Q: Which residue stands out at this site?

A: A leucine in a loop of the target, a bacterial KaiB domain-containing protein. Side chains from two helices of the starting 79-residue minibinder gather around it. The structures and binding outcomes here are all predictions, with no measurements behind them.

Q: The target's sequence is: MTGYAFRLYVAGESERSSAAEANLRALAGALLPGGYELDVVDVMAQPELAEEQRILATPTVVRLVPLPQLRVIGDLSDPPRVANALGLPGELQEARKEKEAGGA

The starting binder's is: SERRRRLMAYFLRQFARLIEEGASKEEILRNAKRLIDENSDKIFGDERSFDLFLDFLAREVGLDPDELEELRRRYRRRR

Folding the sequences together gives this model.
Amino acid sequence: MTGYAFRLYVAGESERSSAAEANLRALAGALLPGGYELDVVDVMAQPELAEEQRILATPTVVRLVPLPQLRVIGDLSDPPRVANALGLPGELQEARKEKEAGGA
Amino acid sequence: SERRRRLMAYFLRQFARLIEEGASKEEILRNAKRLIDENSDKIFGDERSFDLFLDFLAREVGLDPDELEELRRRYRRRR
Repeated sequence: MTGYAFRLYVAGESERSSAAEANLRALAGALLPGGYELDVVDVMAQPELAEEQRILATPTVVRLVPLPQLRVIGDLSDPPRVANALGLPGELQEARKEKEAGGA
Repeated sequence: SERRRRLMAYFLRQFARLIEEGASKEEILRNAKRLIDENSDKIFGDERSFDLFLDFLAREVGLDPDELEELRRRYRRRR
């Protein structure tokens, strides 16, 4: 019943892609105690998925759910910037979503 | 390498698609800079490969000398 799903687009194995995945898992794990889904897509293995999302650089993470979709390019090494860009809550998911109302 | 060539082909297709869809020169340049910053090691293994990418953009989008030099400078920084 979690409301967060991400897809991380990579181009094969690389230190940047591994760092991006680790950074995303650490961030989402900390900020989404209710859980999340993460799917890793290699643009060479599934180019149609990457083309659907207009992936123009890797690594790129896309928040597929909730809508609207948001994205960040790079190794995701700046947690506050990534959390803000992906619309993730700070420490308090409800407070982050509406500064006054809360709610997911 | 074969992987580098396949990745180059993938990214060239995405830029061609941007151009066909009427993306502005600014959007194309922004994305080219991101690709250079994030993926040069994987895609542009030598200067010839990078020069082919630049030639493609220059011909398809009409980049001026300042724009070309900015992209070359970014590539040199990432190597």

How do they meet?

A: That leucine is target L56. The binder's first helix runs along target M44, E51, R54 and L56, while its second covers L56 to T58 and reaches R16 and I73. Each mutant changes the binder and is compared with the reference, the best design so far.

Q: Is L35F expected to be affinity-enhancing or affinity-reducing?

A: Expected to be reducing. Binder L35 only grazes target L56 and A57, and the mutant has no reliable binding pose. The larger ring may not fit there.

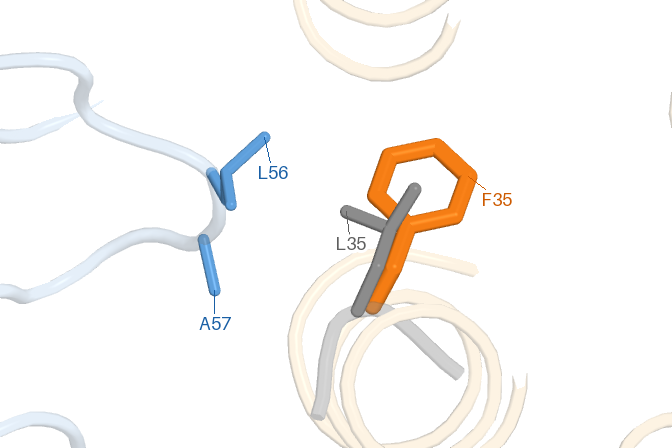
L35F beside target L56 and A57, with the old side chain gray, the new one orange and target residues blue. Only one of the repeated predictions is pictured each time, with dashes for its possible hydrogen bonds; some don't hold up in repeat predictions, and the text doesn't count them.

Q: Does Y10N make the binder stickier?

A: No, it is predicted to be far less sticky. The tyrosine rests against target V43, M44, A50 and E51 and hydrogen-bonds to the I55 backbone. With asparagine, no convincing complex emerges, probably because a small polar group cannot cover that patch.

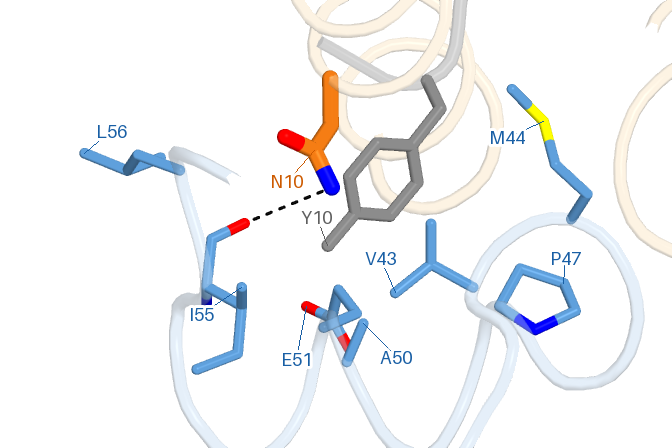
Y10N among target V43, M44, A50, E51 and I55.

Q: Is E21D an improvement over the reference?

A: No, its predicted binding is on par. The shorter acid keeps the salt bridge to target R54. Elsewhere, binder K42 gains a hydrogen bond to the target A11 backbone, while binder L18 loses touch with target L56.

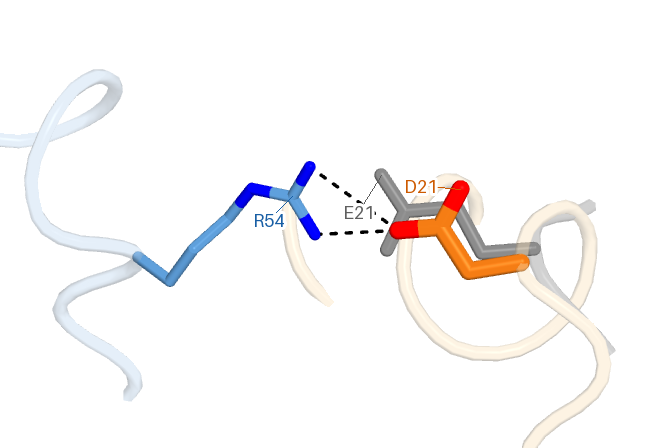
E21D next to target R54.

Q: Should E38N raise or lower affinity?

A: It is expected to raise it, and this mutant becomes the reference. The glutamate forms a salt bridge with target R16 and leans on A57 and I73, whereas asparagine merely brushes R16, T58, I73 and G74. Binder K42 also gains a hydrogen bond to the target E13 backbone. The contacts do not readily explain the gain, though a charge may be costly to bury beside those nonpolar residues.

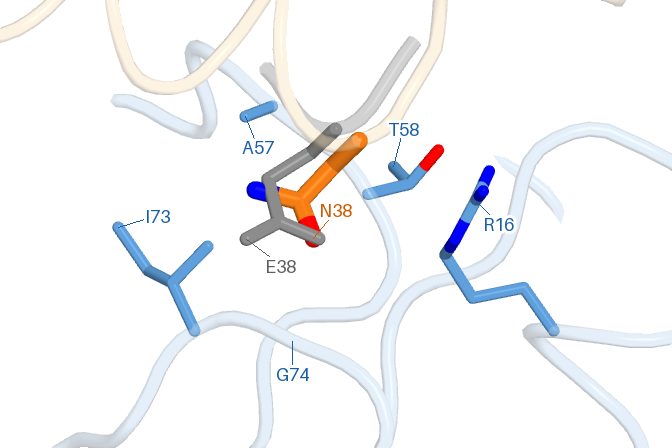
E38N near target R16, A57, T58, I73 and G74.

Q: On this new reference, does E21D make the binder stickier?

A: No, it is predicted to be about equally sticky. Either acid again pairs with target R54, so side-chain length seems to matter little.

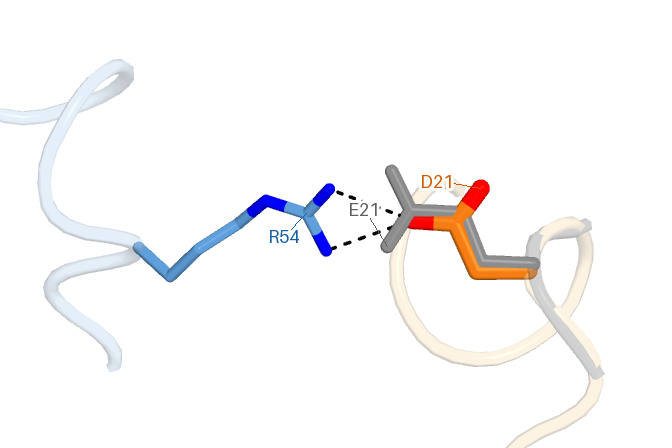
E21D and target R54.

Q: Does F15M improve on the reference?

A: No, predicted binding takes a large step backward. Binder F15 lies against target L56, and the methionine mutant finds no dependable pose. A flexible chain probably supports that leucine less well than a broad, rigid ring.

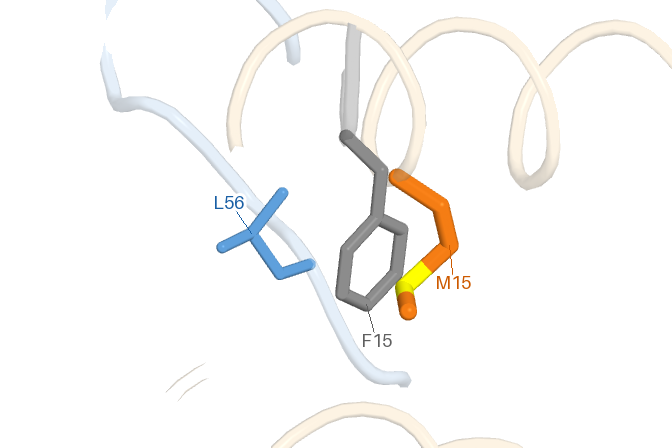
F15M beside target L56.

Q: Is Y10F expected to enhance or reduce affinity?

A: Expected to enhance it, so it is carried forward. The ring stays on target V43 and A50 but gives up its contacts with M44 and E51 and its hydrogen bond to the I55 backbone. Binder Q14 takes over that bond, losing its own to target E51 and its contact with L56. Taken with Y10N, this suggests that the ring matters and the hydroxyl is dispensable.

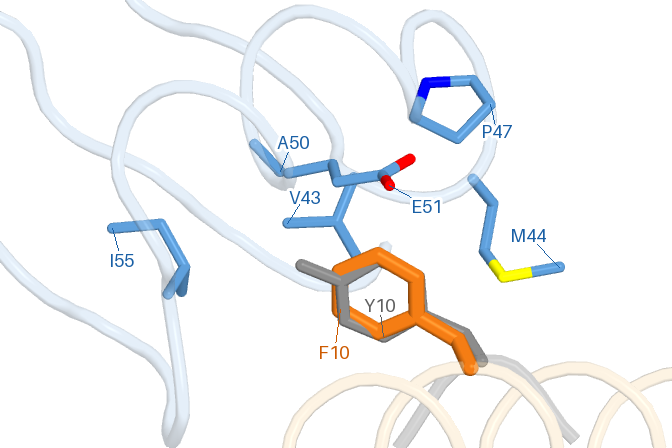
Y10F among target V43, M44, P47, A50, E51 and I55.

Q: Is the binder stickier with N31L?

A: No, far less sticky in the prediction. Binder N31 sits against target L56, and leucine there leaves the complex without a trustworthy pose. A nonpolar neighbor might seem ideal for L56, but the asparagine's size or polarity may be needed.

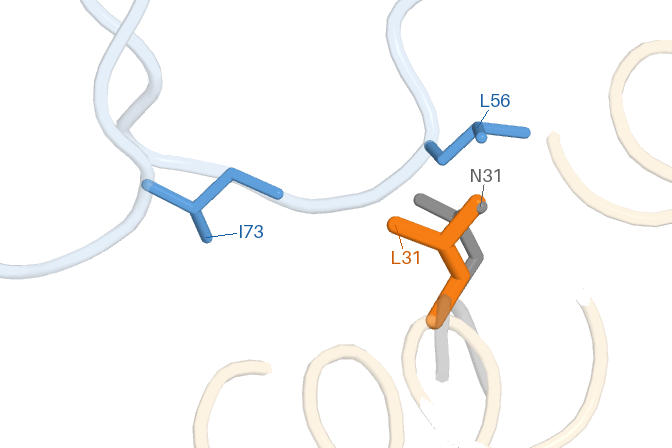
N31L near target L56 and I73.

Q: Is F11Y an improvement?

A: No, it is a large predicted setback for binding. The ring still contacts target L56 and A57, and tyrosine adds hydrogen bonds to the backbone and side chain of T58. These may not repay the cost of burying a hydroxyl, or may compete with binder N39, which bonds to T58 in the starting design.

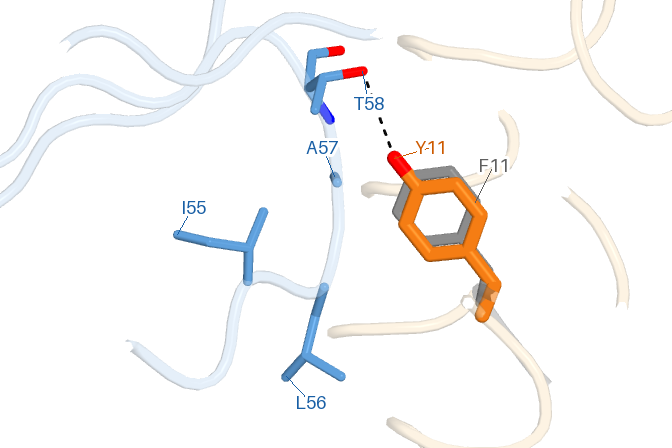
F11Y by target I55, L56, A57 and T58.

Q: Would D37E enhance or reduce affinity?

A: It is expected to do neither. Both acids make only marginal contact with target R16, so the extra length apparently adds little.

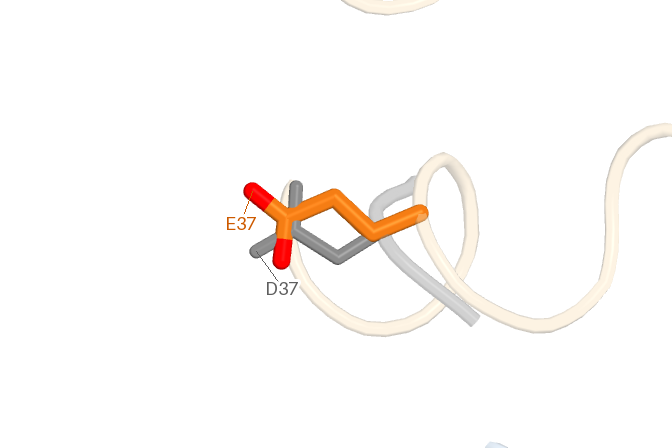
D37E, with no target residue near enough to be drawn.

Q: Does K42Q make it stickier?

A: Yes, it is predicted to be stickier and becomes the reference. The lysine rests on target S14, whereas glutamine hydrogen-bonds to the A11 backbone. A neutral amide may suit the edge of this loop better than a charge.

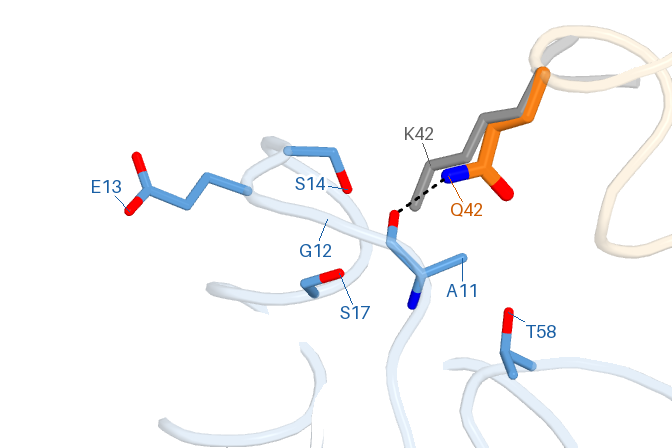
K42Q beside target A11, G12, E13 and S14.

Q: Does R3Y beat the reference?

A: No, computed binding is on par. The arginine has no lasting contact, while tyrosine reaches target M44 and hydrogen-bonds to the G12 backbone. Binder R6 also settles on M44, but binder Q14 loses its bond to the target I55 backbone, so gains and losses may cancel.

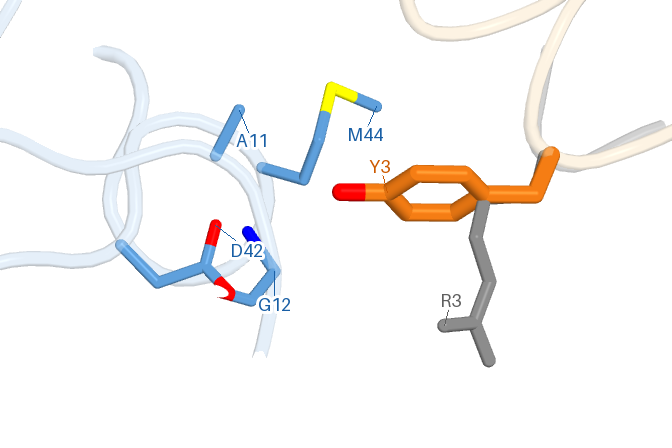
R3Y near target A11, G12, D42 and M44.

Q: Is R3Q+F15N+N31S expected to be affinity-enhancing or affinity-reducing?

A: Expected to be strongly reducing. Binder Q3 skims target M44, and binder R6 gains contact there. But binder N15 no longer holds target L56, and binder S31 hardly reaches it. Uncovering that leucine is a plausible cause, consistent with the earlier mutants at 15 and 31, though no single substitution can be blamed.

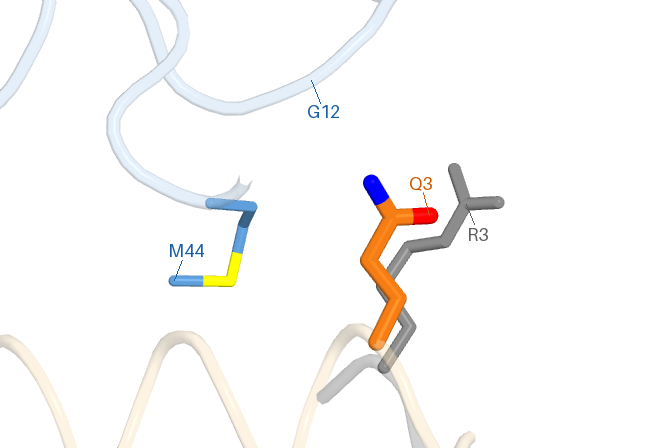
R3Q near target G12 and M44.

Q: Does L18Y+D37E+R78Q make the binder stickier?

A: Yes, stickier by prediction, and all three substitutions enter the reference. Tyrosine replaces leucine against target L56, and binder 37 stays at the fringe of target R16. R78Q removes a positive charge near that same arginine, and binder R6 gains contact with target M44. Broader cover for L56 or less repulsion could each help. D37E alone made little difference earlier, but the credit cannot be assigned.

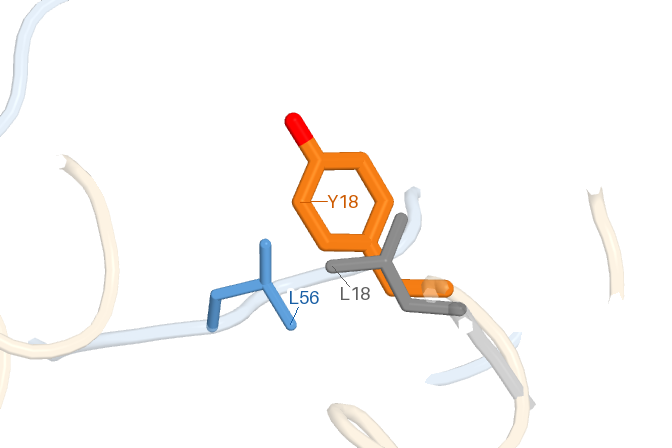
L18Y against target L56.

Q: Is R3K an improvement over the reference?

A: No, it is predicted to bind about as well. The arginine now grazes target A11 and G12, and lysine grazes M44 instead. The position appears peripheral.

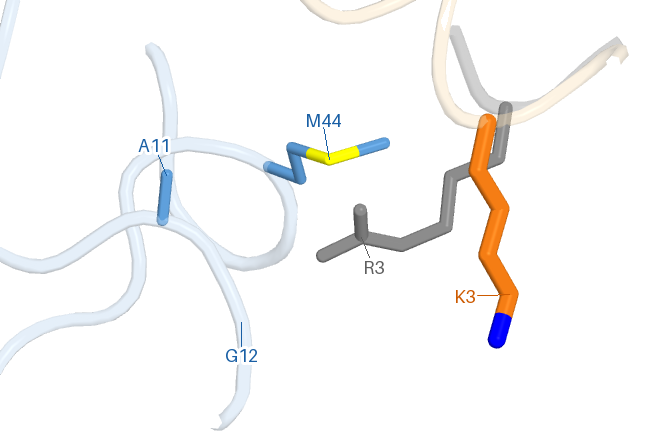
R3K near target A11, G12 and M44.

Q: Should L35I raise or lower affinity?

A: It is expected to lower it sharply. In this reference, binder L35 nestles against target A57, while isoleucine only brushes L56 and A57. Binder F10 gains contact with target M44 and binder R17 a salt bridge with target E51, but binder Q14 loses its bond to the target I55 backbone. Branching close to the backbone may disturb the helix or its fit.

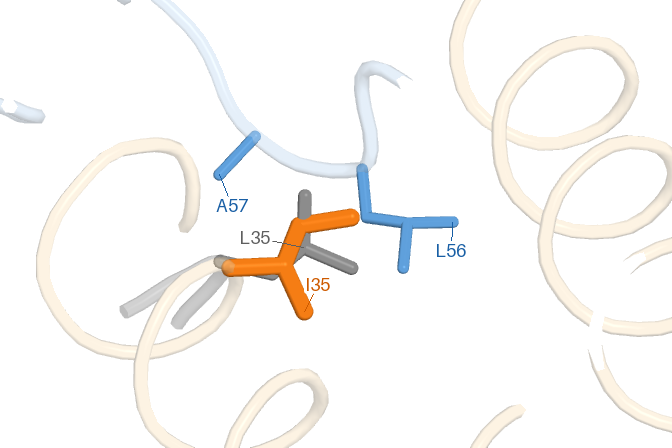
L35I beside target L56 and A57.

Q: Does L35V make it stickier?

A: No, it is predicted to be far less sticky. Valine still touches target A57, so the contacts alone do not account for the drop. With phenylalanine and isoleucine also faring worse, the position seems to need leucine's particular shape.

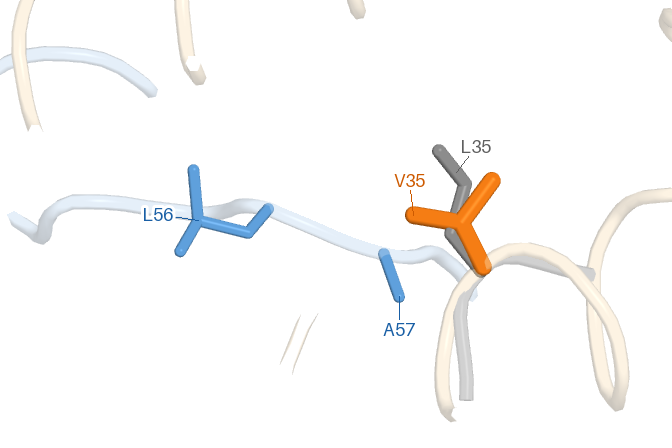
L35V beside target L56 and A57.

Q: Does R6E improve on the reference?

A: No, predicted binding is level. The arginine lies along target M44, and glutamate scarcely touches it, but binder F10 picks up contact with M44. Charge seems unimportant here.

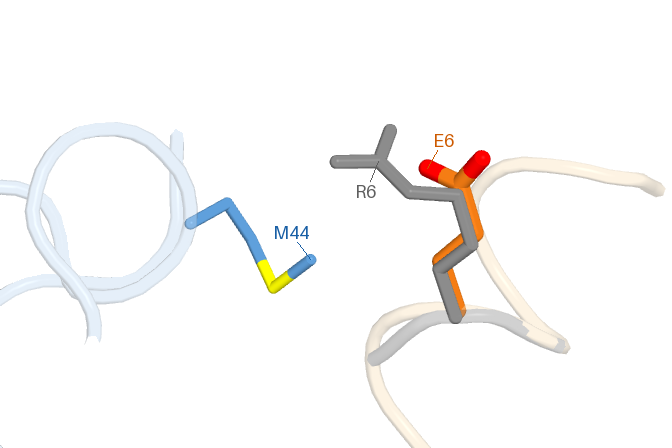
R6E next to target M44.

Q: Which design comes out best overall?

A: The one carrying Y10F+L18Y+D37E+E38N+K42Q+R78Q. It is predicted to bind far better than the start, with a confidently modelled interface.

Its sequence is: SERRRRLMAFFLRQFARYIEEGASKEEILRNAKRLIENNSDQIFGDERSFDLFLDFLAREVGLDPDELEELRRRYRRQR

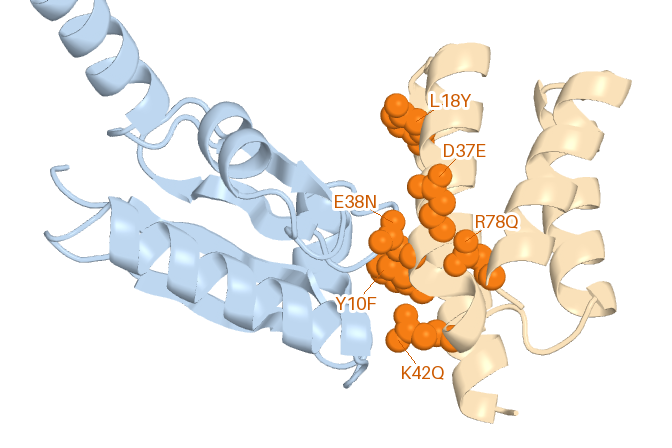
The final complex, with the target pale blue, the binder pale orange and side chains that differ from the start as orange spheres.

Q: What does this target want from a binder?

A: The predictions favor a closely fitted cover over target L56 and A57. On the binder, that means phenylalanine at 11 and 15, asparagine at 31 and leucine at 35, with tyrosine at 18 alongside, although its own contribution is not isolated. Binder 10 does best as phenylalanine, against target V43, P47 and A50.

Around that core, the favored design uses neutral amides. Binder Q14 hydrogen-bonds to the backbone of target A50 and I55, N39 to target T58, and Q42 to the target A11 backbone, while binder N38 meets target R16. Either acid at binder 21 pairs with target R54, and binder 3, 6 and 37 tolerate the substitutions tried.

The predictions argue against losing the rings at binder 10 or 15, adding a hydroxyl at 11, putting leucine at 31 or reshaping 35. An extra hydrogen bond or salt bridge does not by itself bring better predicted binding.